Student: A phenylalanine sits in a loop of our target, a thioredoxin-like fold domain-containing protein from Chloroflexota. How does the nanobody binder meet it?

The target is: MPTAASMIGQEHQITIYVAKHCTTCDYSYQVAEEIRRKFPHVQVRIVDLEQTTEVIPEIVFATPTYLLDGRVWSLGNPSPAHVEQTLSPLTRKRNGKVDR

The starting binder is: QVQLQESGGGLVQAGGSLRLSCAASGNFYRIAGAGWYRQAPGKERELVAGIDSSGNTNYADSVKGRFTISRDNAKNTVYLQMNSLKPEDTAVYYCAVIVSLYSSDTDLDFYWGQGTQVTVSS

Tutor: Numbering sequentially along each chain, that is target F61. Binder L47 and I98 lie against it, and binder N58 hydrogen-bonds to its backbone. Nearby, binder framework residues Y37, R45 and W112 surround target E58. All structures and binding effects here are computed predictions, with no laboratory measurement behind them.

Student: The first round is D52Y, in the binder's CDR2 loop. Does the variant retain less affinity than the starting sequence?

Tutor: No, it is predicted to hold more. The aspartate only grazes target A62. Tyrosine rests against target F61, A62 and L75, and hydrogen-bonds to T65 and the backbones of F61 and A62. Its ring probably suits this largely nonpolar patch better than a charge does. Binder N56 also gains hydrogen bonds to target T24 and T63, although binder L108 loses target S74. This becomes the parent sequence, the one we build on.

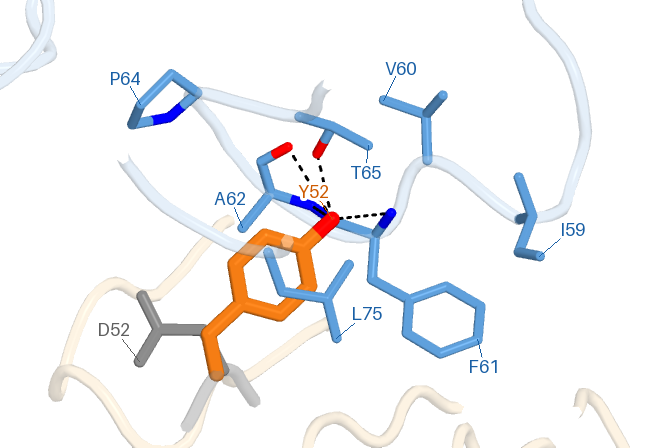
D52Y is shown with the old side chain gray, the new one orange, and target residues including F61, A62, T65 and L75 blue. These views use one predicted model apiece and draw its polar contacts as dashes; the text follows the consensus of the predictions, so the two can differ.

Student: Is binding worse or better with Y52R?

Tutor: Far worse, by prediction. No reliable bound arrangement emerges, so there are no new contacts to compare. A flexible, charged side chain plausibly makes a poor substitute for the ring against target F61 and L75. Tyrosine stays.

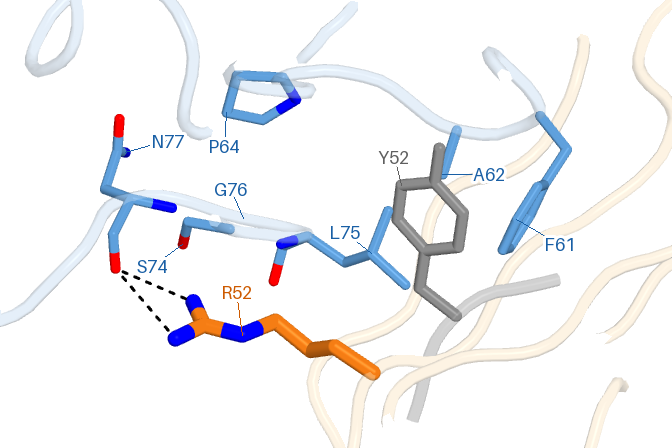
Y52R is shown near target F61, A62 and L75.

Student: Does G35Y, in CDR1, bind more tightly than the parent sequence?

Tutor: No, it is expected to bind much less tightly. The glycine lightly touches target F61, and the variant cannot be placed with confidence. I infer that having no side chain here leaves room for the target's ring.

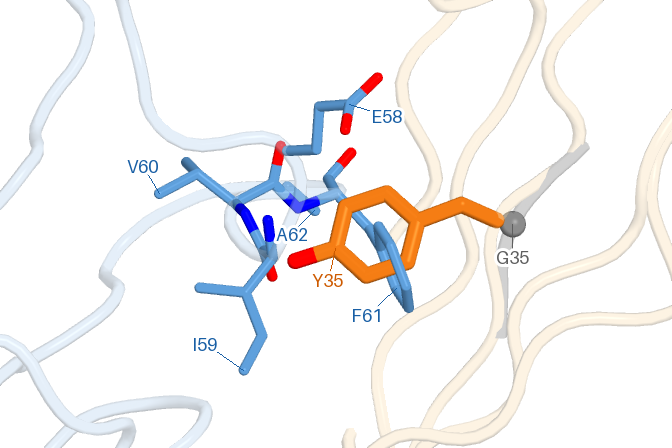
G35Y is overlaid on the parent's pose beside target E58, I59 and F61.

Student: Does I98T, in CDR3, gain or lose affinity?

Tutor: Neither; predicted affinity is roughly conserved. Isoleucine contacts target I59, F61 and L75, while the smaller, more polar threonine keeps only L75. The contacts do not explain why that costs so little. The parent keeps I98.

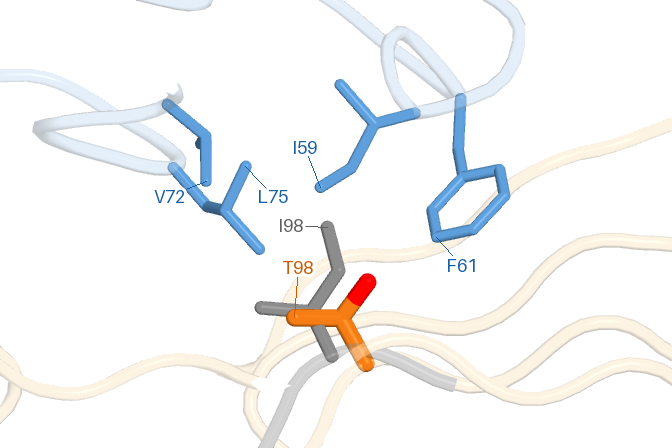
I98T is shown with target I59, F61, V72 and L75.

Student: Does G50A, in CDR2, weaken the interaction?

Tutor: Yes, the modelled interaction weakens sharply. Binder G50 just brushes target F61, and with alanine no convincing complex forms. Only a methyl group is added, which suggests either very little space or a backbone shape that needs glycine.

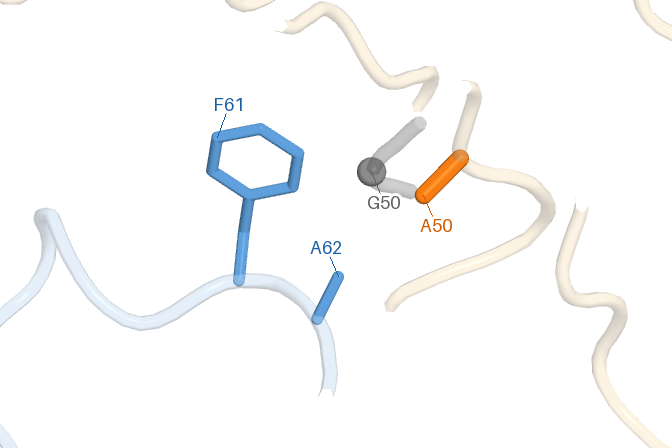
G50A is shown beside target F61 and A62.

Student: Does the G35I variant bind less well than the parent sequence?

Tutor: Yes, far less well in the prediction. Glycine's light touch on target F61 gives way to an uncertain placement. Isoleucine normally suits an aromatic neighbour, so its bulk is the likelier problem.

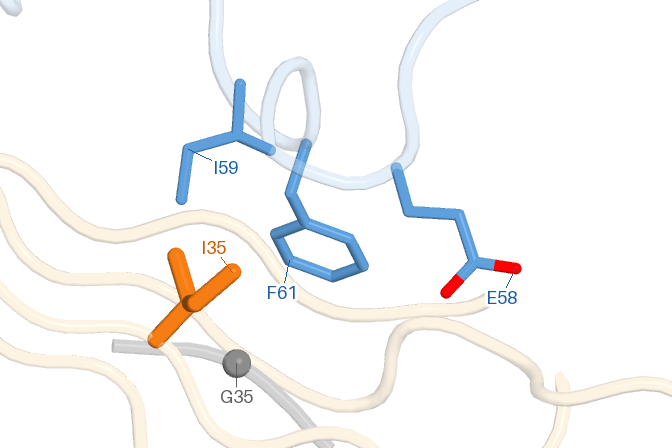
G35I is shown with target E58, I59 and F61.

Student: Does T57S, in CDR2, leave the binder with less affinity?

Tutor: No, computed affinity is about the same. Both side chains only skim target A62, so threonine's extra methyl seems to contribute little. The mutation is not carried forward.

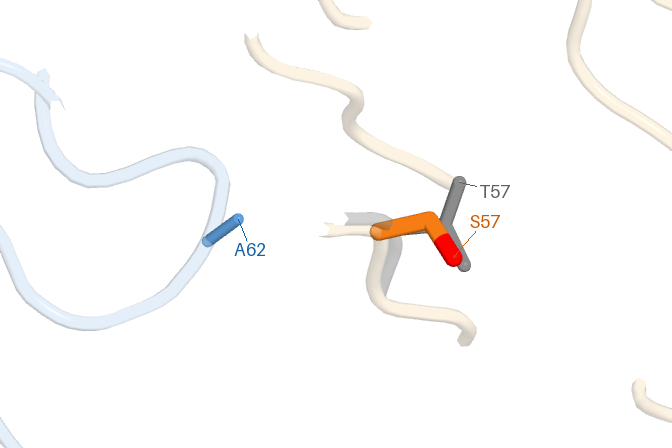
T57S is shown near target A62.

Student: Is binding worse or better with N56R, next door?

Tutor: Neither; it is predicted to be essentially unchanged. Asparagine hydrogen-bonds to target T24 and the T63 backbone. Arginine keeps the backbone bond and gives up T24, instead bonding further to T63 and leaning on target C22. That looks like an even trade, and N56 stays.

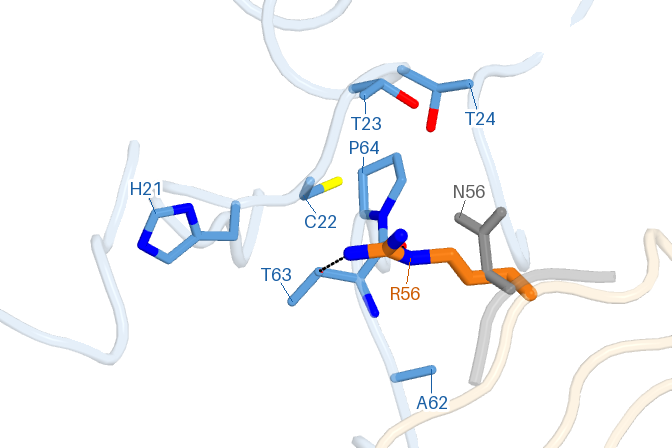
N56R is shown with target C22, T24 and T63.

Student: Does G35D bind more tightly than the parent sequence?

Tutor: No, far less tightly, according to the prediction. Where glycine sits just against target F61, aspartate yields no dependable binding geometry. Aromatic, aliphatic and acidic replacements all fare badly here, pointing to a need for glycine's small size or flexibility.

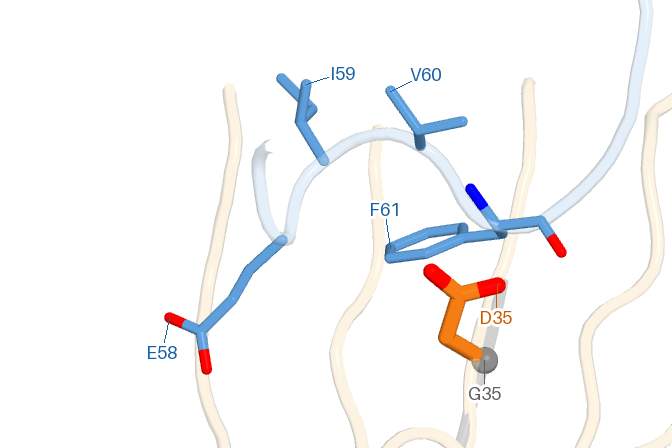
G35D is overlaid on the parent's pose beside target E58, I59, V60 and F61.

Student: This round pairs G33K in CDR1 with Y52N. Does the variant gain or lose affinity?

Tutor: It loses a great deal of predicted affinity, and its position on the target is unresolved. Lysine adds bulk and charge where glycine grazes target F61 and L75, while asparagine removes the ring covering those same residues. Either mutation, or both, could be responsible.

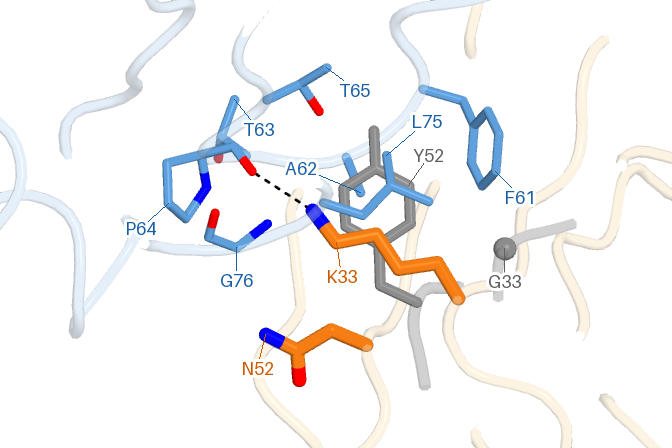
G33K and Y52N are shown with target F61, A62, T65 and L75.

Student: Do Y52L and S54N together weaken the interaction?

Tutor: No, the modelled interaction tightens. Leucine gives up tyrosine's hydrogen bonds and its contact with target F61, but nestles against A62, T63 and L75. Binder S54 has no steady contact, whereas N54 lightly reaches target T24 and G76. Nonpolar fit at binder position 52 may matter more than hydrogen bonding, though neither mutation can be credited alone. Both enter the parent sequence.

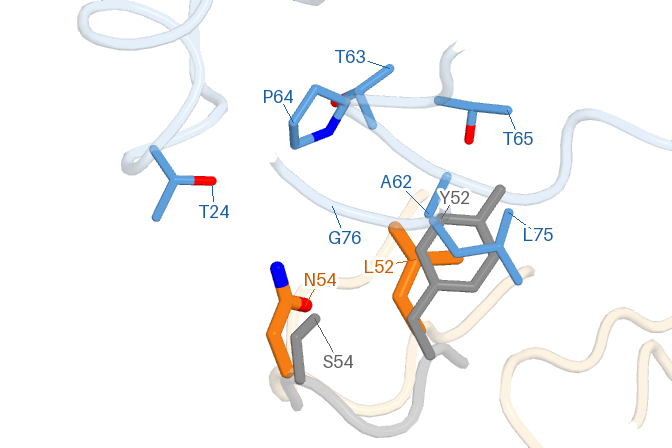
Y52L and S54N are shown with target T24, A62, T63, L75 and G76.

Student: Does T106S, in CDR3, bind less well than this new parent?

Tutor: No, it is expected to bind about as well. Threonine rests on target H82, in a helix, and serine hardly reaches it. That contact appears to matter little. The parent keeps T106.

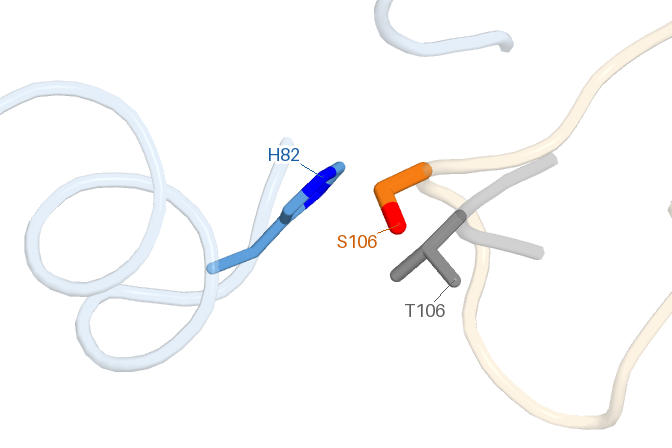
T106S is shown beside target H82.

Student: Does a variant with A32M in CDR1 and G50I in CDR2 retain less affinity?

Tutor: Yes, much less is predicted, with no trustworthy bound structure. Binder A32 makes only glancing contact with target L75, as does binder G50 with target F61 and A62. Since even alanine is poorly tolerated at position 50, isoleucine could account for the loss, and the effect of A32M remains unknown.

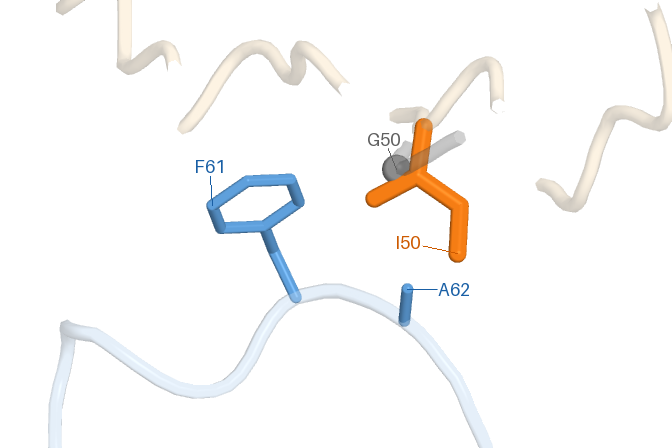
G50I is shown with target F61 and A62.

Student: Is binding worse or better with I51V in CDR2 plus V97L in CDR3?

Tutor: Neither; computed binding hardly moves. Both positions stay at the fringe of target F61, and the valine also brushes A62. These conservative swaps probably leave the binding surface much as it is, and neither is kept.

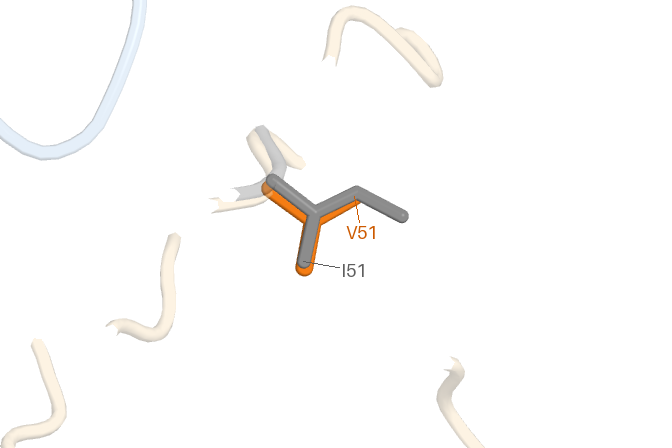
I51V is shown with no target residue close enough to be drawn.

Student: Does G33M bind more tightly than the parent sequence?

Tutor: No, it is predicted to bind far less tightly. Methionine presses on target F61, A62 and L75, where glycine only skims F61 and L75, so the contacts alone do not explain the loss. It may crowd a patch that binder L52 and I98 already cover.

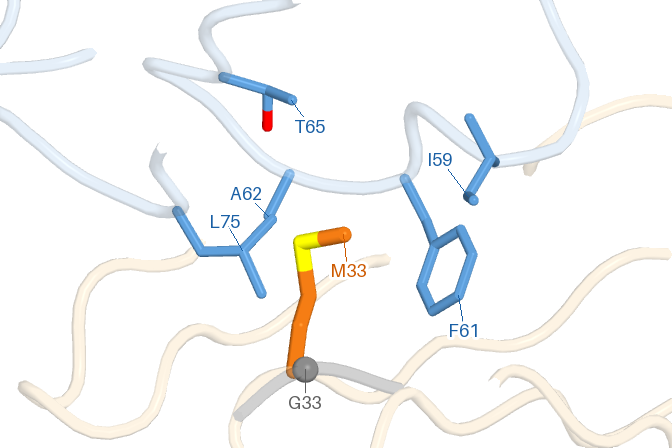
G33M is shown with target F61, A62 and L75.

Student: Does the binder gain or lose affinity with N58R, in its CDR2?

Tutor: It gains predicted affinity. Asparagine hydrogen-bonds to the backbone of target F61 and touches A62. Arginine bonds to the target's V60 backbone instead and lies against L49, F61 and A62, although binder L47 loses its contact with F61. The longer side chain probably helps by offering both a nonpolar stem and a hydrogen-bonding tip. N58R is kept.

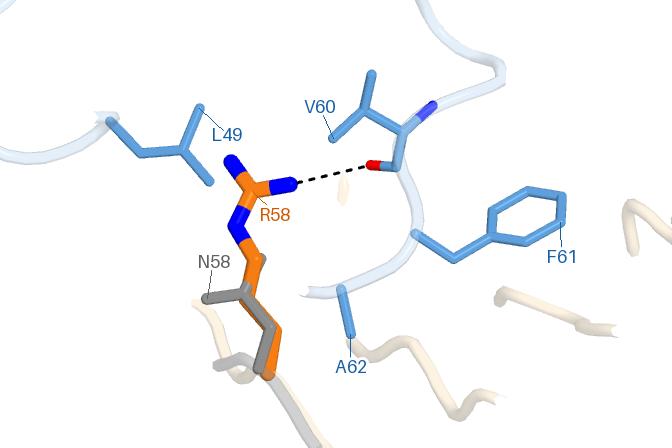
N58R is shown with target L49, V60, F61 and A62.

Student: Which design comes out best overall?

Tutor: The one carrying D52L, S54N and N58R relative to the start, which it is predicted to outperform by a wide margin.

Its sequence is: QVQLQESGGGLVQAGGSLRLSCAASGNFYRIAGAGWYRQAPGKERELVAGILSNGNTRYADSVKGRFTISRDNAKNTVYLQMNSLKPEDTAVYYCAVIVSLYSSDTDLDFYWGQGTQVTVSS

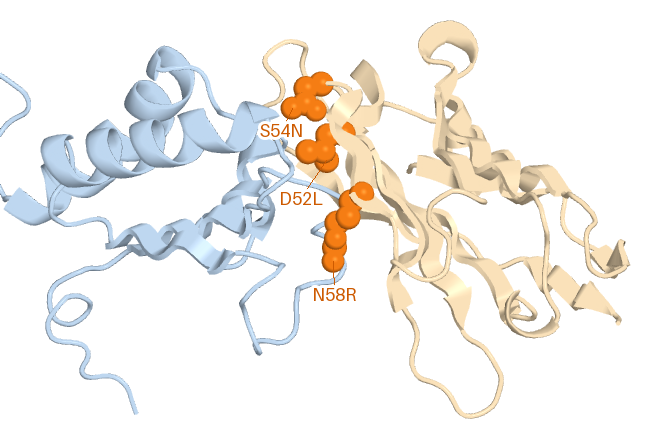
The whole final complex is shown with the target pale blue, the binder pale orange, and side chains that differ from the start as orange spheres.

Student: So what does this target want from a binder?

Tutor: The predictions favor enclosing target F61 while leaving it room. In the confidently modelled final interface, binder Y37, R58, A96, I98 and F110 surround it, with the long arginine also reaching the target backbone. Binder position 52 does best with a sizeable uncharged residue, such as leucine or tyrosine, against target A62 and L75. Binder position 56 accepts asparagine or arginine as a hydrogen-bond donor to target T63. Target E58 is held by a salt bridge from binder R45 and by the aromatic Y37 and W112, though no round tests those.

Modest swaps at binder positions 51, 57, 97, 98 and 106 make little predicted difference. The predictions favor avoiding a charge at binder position 52 and, above all, keeping glycine at 33, 35 and 50, where every variant that adds a side chain beside target F61 fares far worse.